Scientist: The target is thioredoxin reductase from Cyanidiaceae: MGRSSLDGEAEKQVKSALEERGVVVVFSKTYCGFCAAVKRLFERLGIPYKALELDLLPLGAAMQRVLAGMTGQRTVPSVWVRGQHLGGNDAVQELYRAGRLLPILDAAGIVHG

The starting minibinder is: MSELQRLFEAIARADLAQGARILRPDDPDEFIADVLDNLKDNMPGADRLSEAEREALFRRAVEELR

This is the structural model for those sequences.
């Protein structure tokens, strides 16, 4: 109910994070095994990424609500390339298995590997 | 117990233990609910367990926290 000012500041932080270039952006939580799984994939493939650990950020819960409003995904990991939402761990793993992940990174100018 | 049930409970235990250790949450109920919500949406095949099965397995995992 009374979260509009916090949501406004959280939106600024989300949008600022999404301006990153040259890396995959991962909204993450430190406890989450699915977040660890997507990070391991990126590390194995030499894909540079930046993780924002929402469970450690003061506005993390509000940022998660903003991300849910933007994408319909309310869970972590939430994976982004050049401002485009790729989805969670399942979606990213499937993109890789289908041979679609690396071309997306290439098109976004993310040097990998 | 099925393989799917064992997997769900194992992930719940690991995530709960990790978060309890790292975060030392002020609101344990909120942390616990967040772990369950995240698990239900992320584990392949979680929707093949009934809600009652997921709740029971998760409750067992929660009870094993110290």
């Amino acid at each position: 109910m009374g979260r509009s000012s916090l949501d406004g500041e959280a939106e600024k932080q989300v949008k600022s994070a999404l301006e990153e270039r040259g890396v995959v952006v991962v909204f993450s939580k430190t406890y989450c095994g699915f977040c660890a799984a997507v990070k391991r994939l990126f590390e194995r493939l030499g894909i540079p990424y930046k993780a924002l650990e929402l469970d450690l950020l003061p506005l993390g819960a509000a940022m998660q609500r903003v991300l849910a409003g933007m994408t319909g995904q309310r869970t972590v990991p939430s994976v982004w390339v050049r401002g485009q939402h790729l989805g969670g761990n399942d979606a990213v793993q499937e993109l890789y298995r289908a041979g679609r992940l690396l071309p997306i990174l290439d098109a976004a100018g993310i040097v990998h590997g | 117990m099925s393989e799917l049930q064992r997997l769900f409970e194992a992930i719940a235990r690991a995530d709960l233990a990790q978060g309890a250790r790292i975060l030392r949450p002020d609101d344990p109920d909120e942390f616990i609910a967040d772990v369950l919500d995240n698990l239900k949406d992320n584990m392949p095949g979680a929707d093949r367990l009934s809600e009652a099965e997921r709740e029971a397995l998760f409750r067992r995992a929660v009870e094993e926290l110290r």

Colleague: Every structure and outcome here reflects a computed view of the interface, not a laboratory measurement.

Scientist: The first trial is I11F. In the binder's first helix, Ile11 rests against the target's Phe34. Would the mutation help or hurt the interaction?

Colleague: Hurt, by the prediction, so the starting design remains our template, the best design so far. Phe11 still meets Phe34, but a rigid ring may fit that space less well than isoleucine.

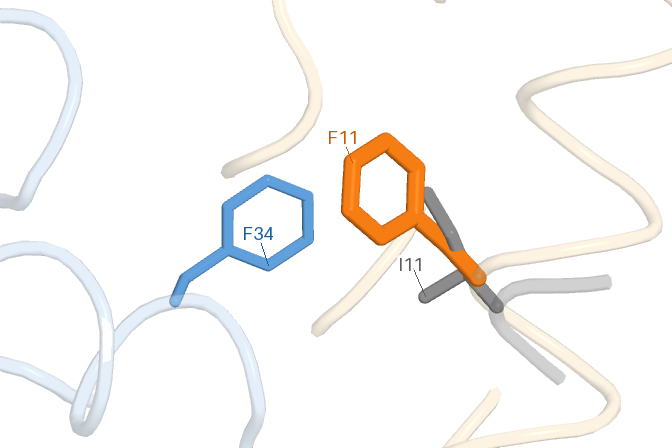
I11F beside target Phe34, with the old side chain in gray, the new one in orange and the target in blue. The close-ups each come from a single predicted structure, whose polar contacts are dashed; a bond that most other predictions lack is treated as absent in the text.

Scientist: Phe58, in the binder's third helix, has no stable contact with the target. Explain what F58I does to binding.

Colleague: It is predicted to enhance binding, and it joins the template. Ile58 also stays off the target, while binder Lys40 now lies near the like-charged target Arg74. These contacts don't explain the gain; altered packing within the binder is one possibility.

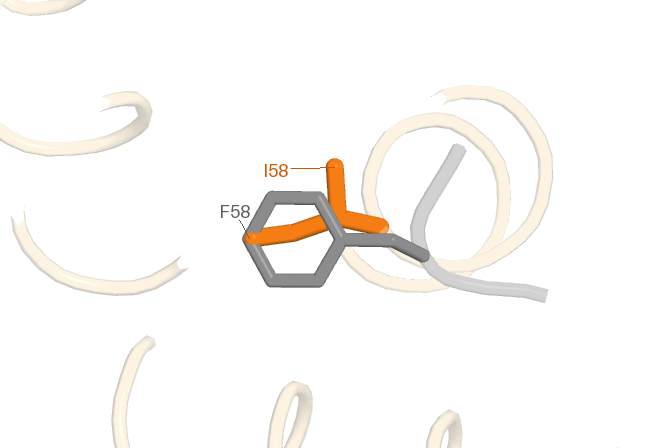
F58I, with no target residue close enough to be drawn.

Scientist: Binder Asp15, in the first helix, touches target Tyr31 and hydrogen-bonds to the backbone of target Gly33. Is D15E better, worse or the same as the template?

Colleague: About the same in predicted binding, so Asp15 stays. Glu15 keeps those contacts and reaches target Cys32. Binder Leu23, Asp34 and Asn42 add packing against target Leu56, Tyr31 and Thr75, respectively, without a net benefit. The site seems to accept a carboxylate at either length.

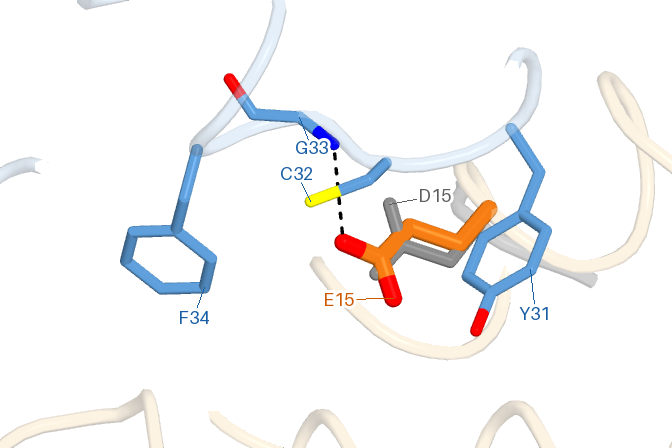
D15E with target Tyr31, Cys32, Gly33 and Phe34.

Scientist: Further along that helix, Gln18 lies against target Tyr31. What is the expected outcome of Q18R?

Colleague: Binding is likely improved, and the mutation is carried forward. Arg18 still lies against Tyr31 and now hydrogen-bonds to its backbone. The longer side chain probably brings a donor within reach of the carbonyl while preserving the packing.

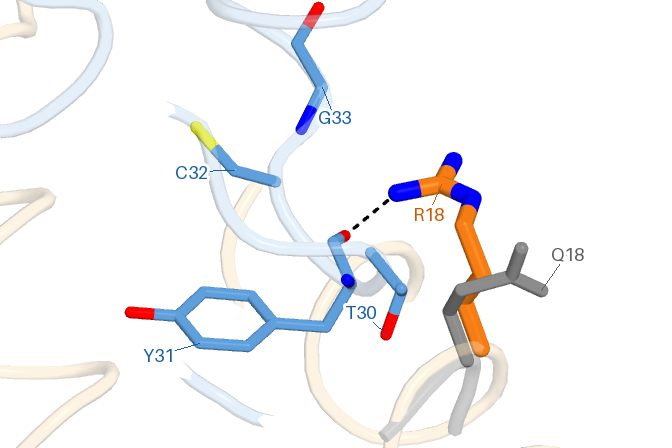
Q18R with target Thr30, Tyr31, Cys32 and Gly33.

Scientist: Pro44 sits in a binder loop and makes no lasting target contact. Is P44D an improvement or a regression?

Colleague: A predicted improvement, so the template now carries F58I/Q18R/P44D. Asp44 makes no lasting contact either, leaving the cause unclear. Removing proline's backbone constraint might let the loop settle more comfortably.

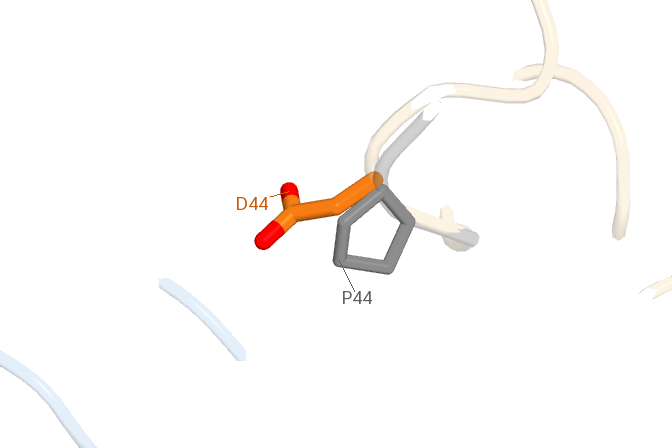
P44D, with no target residue near enough to show.

Scientist: Glu64, in the binder's third helix, is also off the interface. Would E64A help or hurt?

Colleague: Neither, really, in the prediction, and the template keeps Glu64. Alanine doesn't engage the target either, which suggests that the charge here matters little.

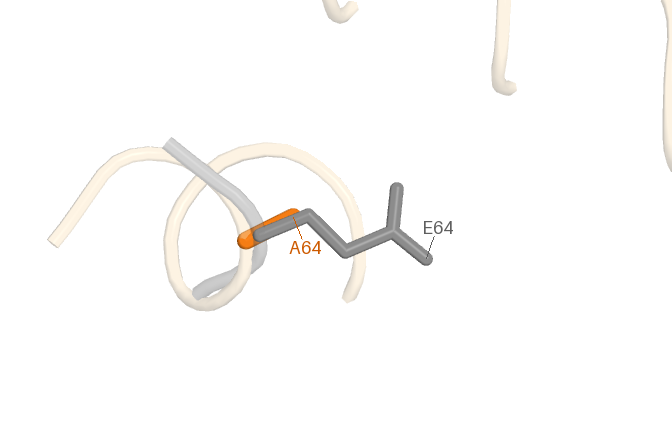
E64A, with no target residue within drawing range.

Scientist: Leu39, in the binder's second helix, presses against target Phe34. Explain what L39V does to binding.

Colleague: It greatly impairs predicted binding. Val39 still touches Phe34, and binder Asp15 and Leu23 gain contacts with target Cys32 and Tyr31, respectively, so the contacts alone don't explain the drop. Valine is shorter and branches near the backbone, so it may cover the ring less snugly and suit the helix less well.

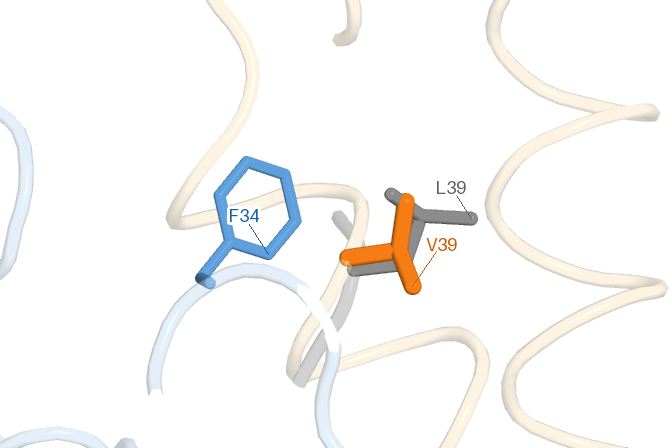
L39V beside target Phe34.

Scientist: Leu65, near the end of the binder's third helix, has no consistent target contact. Is L65V better, worse or the same?

Colleague: Worse, as modelled, so Leu65 stays. Val65 has no consistent contact either, and the interface offers no explanation. Leucine may support the binder's own fold better.

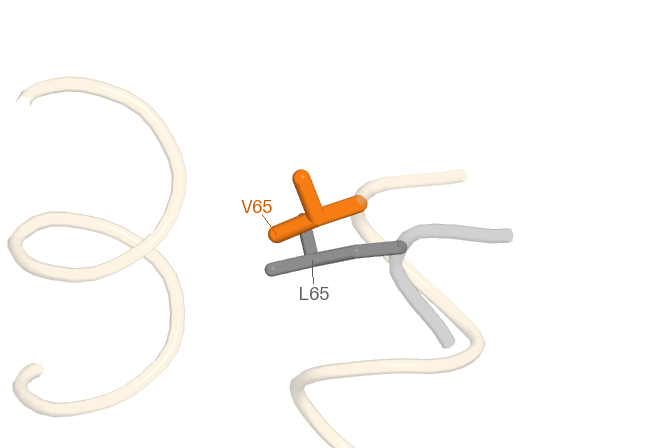
L65V, with no target residue close enough to appear.

Scientist: Binder Asp34, in the second helix, forms a salt bridge with target Lys29 and a hydrogen bond with target Tyr31. Give me the expected outcome of D34Y.

Colleague: Likely severely impaired relative to the template. The prediction cannot place this variant on the target with confidence, so there are no new contacts to describe. Losing the negative charge and adding a bulky ring could both contribute.

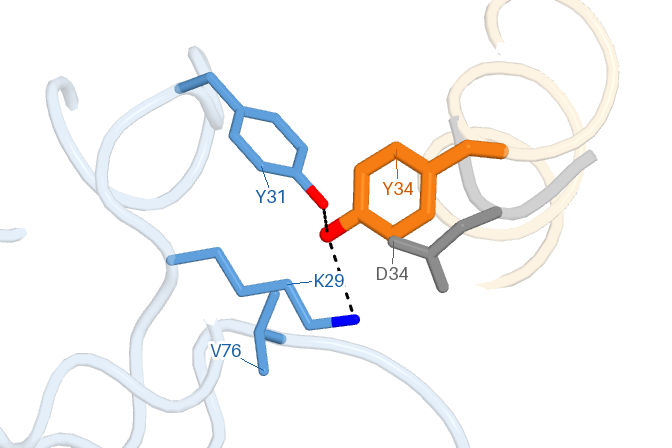
D34Y with target Lys29, Tyr31 and Val76.

Scientist: Ile22, in the binder's first helix, leans on target Thr30. Is I22S an improvement or a regression?

Colleague: A predicted regression. Ser22 only grazes Thr30, and added packing between binder Asn38 and target Val76 doesn't make up for it. Serine is probably too small and polar to replace isoleucine's nonpolar surface.

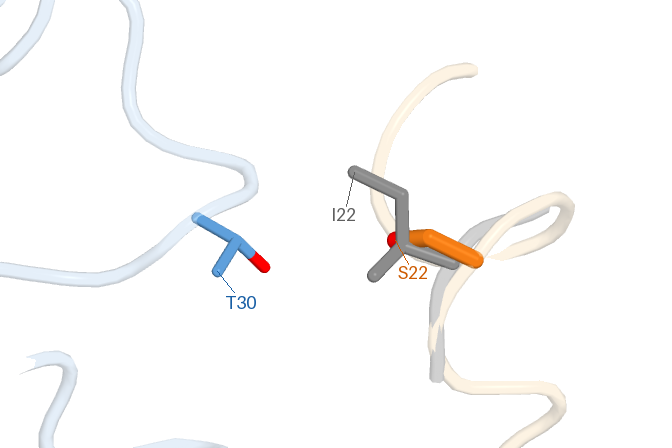
I22S beside target Thr30.

Scientist: In the template, the binder's Phe31, on the second helix, sits against the target's Tyr31. Would F31H help or hurt?

Colleague: It is predicted to hurt a great deal. Binder His31 still contacts the tyrosine, so contact alone seems insufficient. A smaller, more polar ring may make a poorer partner for it, or pack less well within the binder.

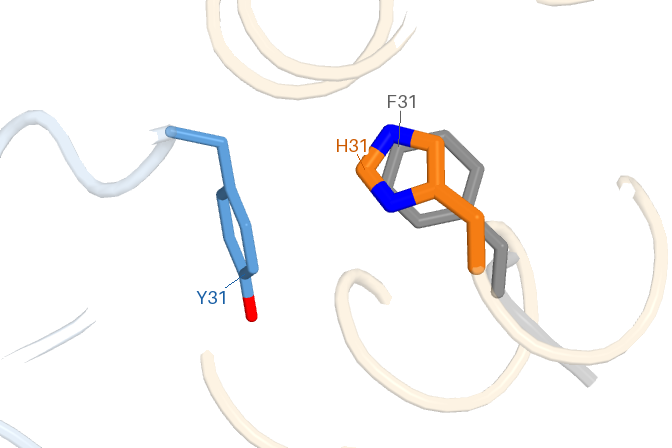
Binder mutation F31H beside target Tyr31.

Scientist: Back to binder Asp34, with its salt bridge to target Lys29 and hydrogen bond to target Tyr31. Explain what D34M does.

Colleague: It sharply impairs modelled binding. Met34 touches Tyr31 but makes neither polar interaction. Binder Leu23 and Phe31 lose their packing against target Asp55 and Tyr31, respectively, and binder Asp37 loses its salt bridge to target Arg74. With tyrosine also faring badly, the carboxylate appears to help hold the whole binder in position.

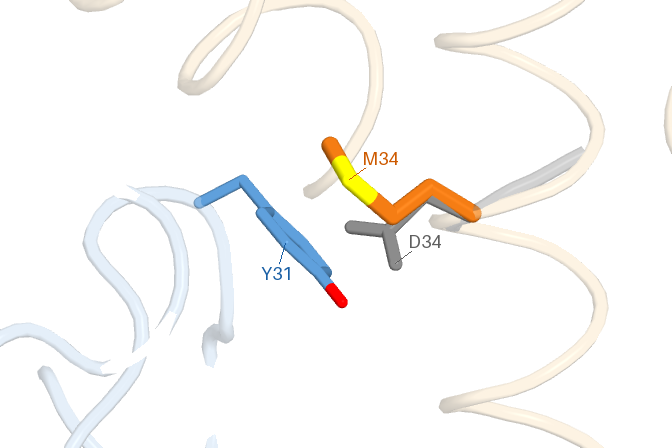
D34M beside target Tyr31, with the old binder laid onto the new pose.

Scientist: F31Y adds a hydroxyl to binder Phe31, the ring that meets target Tyr31. Is that better, worse or the same?

Colleague: Far worse, according to the prediction. The binder's new tyrosine hardly reaches the target's Tyr31. The hydroxyl may lack room or a hydrogen-bond partner, displacing the ring. Together with F31H, this suggests the position favors a wholly nonpolar ring.

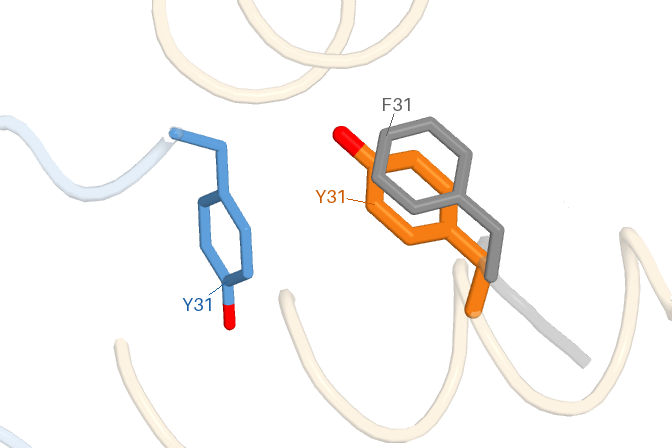
Binder mutation F31Y beside target Tyr31.

Scientist: Binder Asp15 contacts target Tyr31 and hydrogen-bonds to the target's Gly33 backbone. What outcome is expected for D15M?

Colleague: Binding is likely much weaker than the template's. Met15 touches Tyr31, but the bond to Gly33 is gone. Binder Arg18 moves its hydrogen bond from the backbone of target Tyr31 to that of Thr30, which it now also lies against. Binder Leu23 picks up target Tyr31, while binder Asn38 loses its packing with target Thr75.

Gly33 lies at the start of a target helix, where exposed backbone NH groups tend to welcome a negative charge. That would explain why aspartate and glutamate both serve and methionine does not.

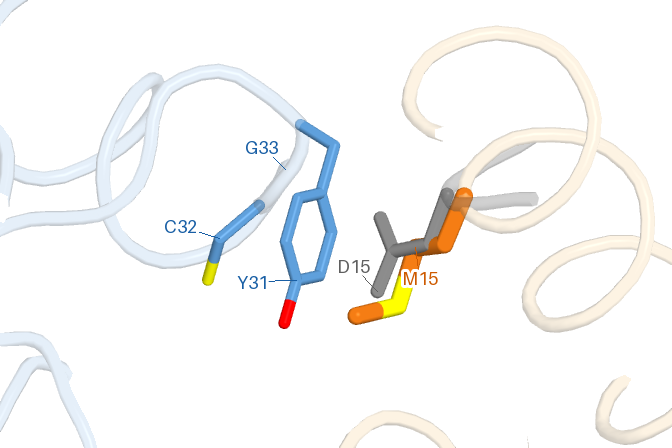
D15M with target Tyr31, Cys32 and Gly33.

Scientist: I11Q puts an amide where binder Ile11 meets target Phe34. Is it an improvement or a regression?

Colleague: A large regression in predicted binding. Gln11 just brushes Phe34, and although binder Met43 comes into contact with that ring, it doesn't compensate. Given the milder loss with phenylalanine, this position seems to need nonpolar character first and a suitable shape second.

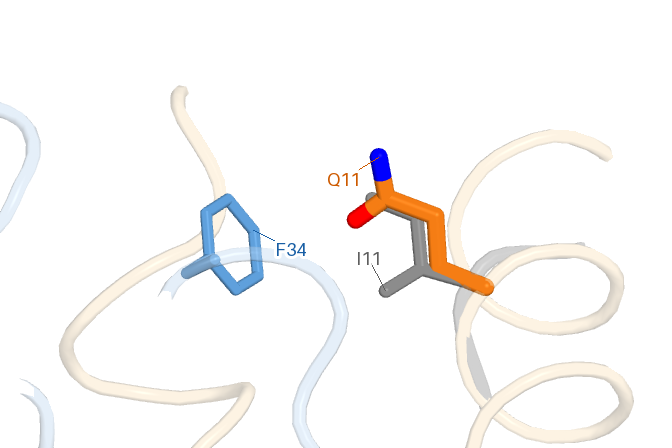
I11Q beside target Phe34.

Scientist: Asn38, in the binder's second helix, fits against target Thr75 and hydrogen-bonds to the backbone of target Val76. Would N38H help or hurt?

Colleague: Hurt badly, in the prediction. No reliable bound arrangement emerges, so the contacts of His38 are unknown. A backbone hydrogen bond demands precise geometry, and the larger ring probably cannot reproduce that of asparagine's compact amide.

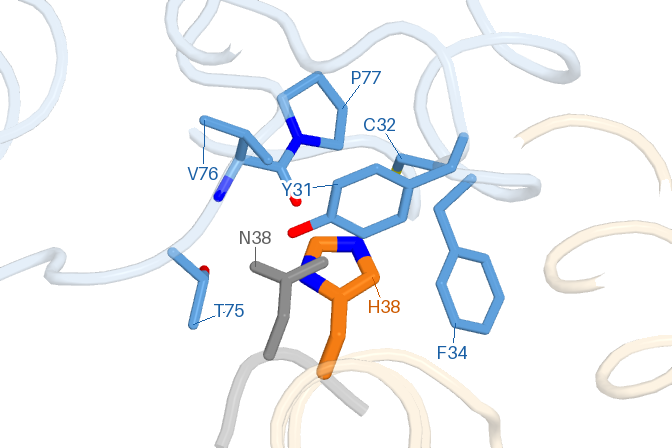
N38H with target Tyr31, Cys32, Phe34, Thr75, Val76 and Pro77.

Scientist: Binder Arg18 lies against target Tyr31 and hydrogen-bonds to its backbone. Explain what R18A does to binding.

Colleague: It strongly impairs computed binding, so Arg18 stays. Ala18 still touches Tyr31, but a methyl group cannot form the hydrogen bond. Glutamine also lacks that bond in the models and ranks below arginine, so the bond probably matters, perhaps along with the packing of a long side chain.

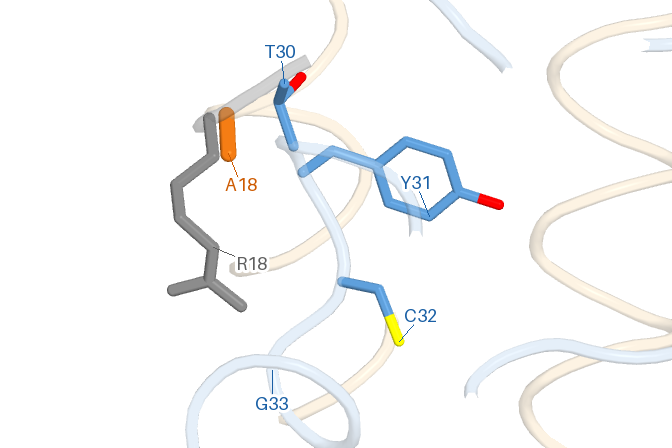
R18A with target Thr30, Tyr31, Cys32 and Gly33.

Scientist: Which design is best overall?

Colleague: The template with F58I/Q18R/P44D, which has a confidently modelled interface and is predicted to bind far better than the start: MSELQRLFEAIARADLARGARILRPDDPDEFIADVLDNLKDNMDGADRLSEAEREALIRRAVEELR

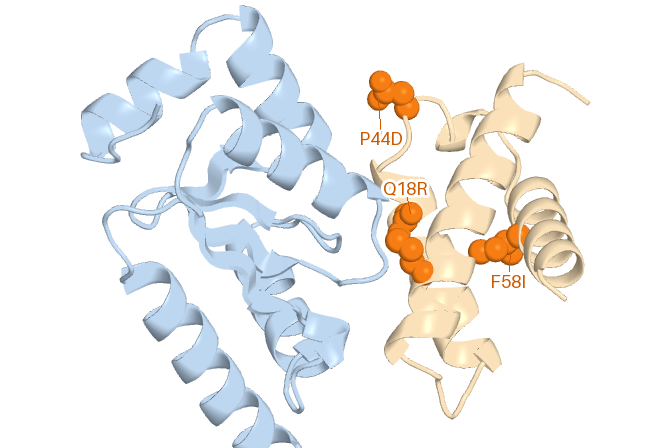
The whole final complex, with the target in pale blue, the binder in pale orange and the side chains that differ from the start as orange spheres.

Scientist: What does this target want from a binder?

Colleague: The predictions favor well-placed polar groups around the target's Lys29 to Gly33 stretch. That means a carboxylate at binder position 15 for the Gly33 backbone, arginine at 18 for the Tyr31 backbone, and aspartate at 34 for Lys29 and Tyr31. At the target's Arg74 to Val76 loop, they favor a compact asparagine at binder position 38. Binder Asn42 also bonds to the Val76 backbone, and binder Asp37 and Asp41 pair with Arg74, though no trial tests them.

They also favor closely fitting nonpolar side chains: binder Ile11 and Leu39 against target Phe34, binder Phe31 against target Tyr31, and binder Ile22 against target Thr30. Away from the interface, they prefer Ile58, Asp44 and Leu65 in the binder, for reasons the contacts don't reveal.

They argue against removing the charge at binder positions 15 or 34, putting rings at 11 or 38, shortening 18, 22 or 39, and adding polarity at 11 or 31. A replacement can touch the same target residue and still be predicted to bind much worse, so its shape and chemistry have to suit the site as well.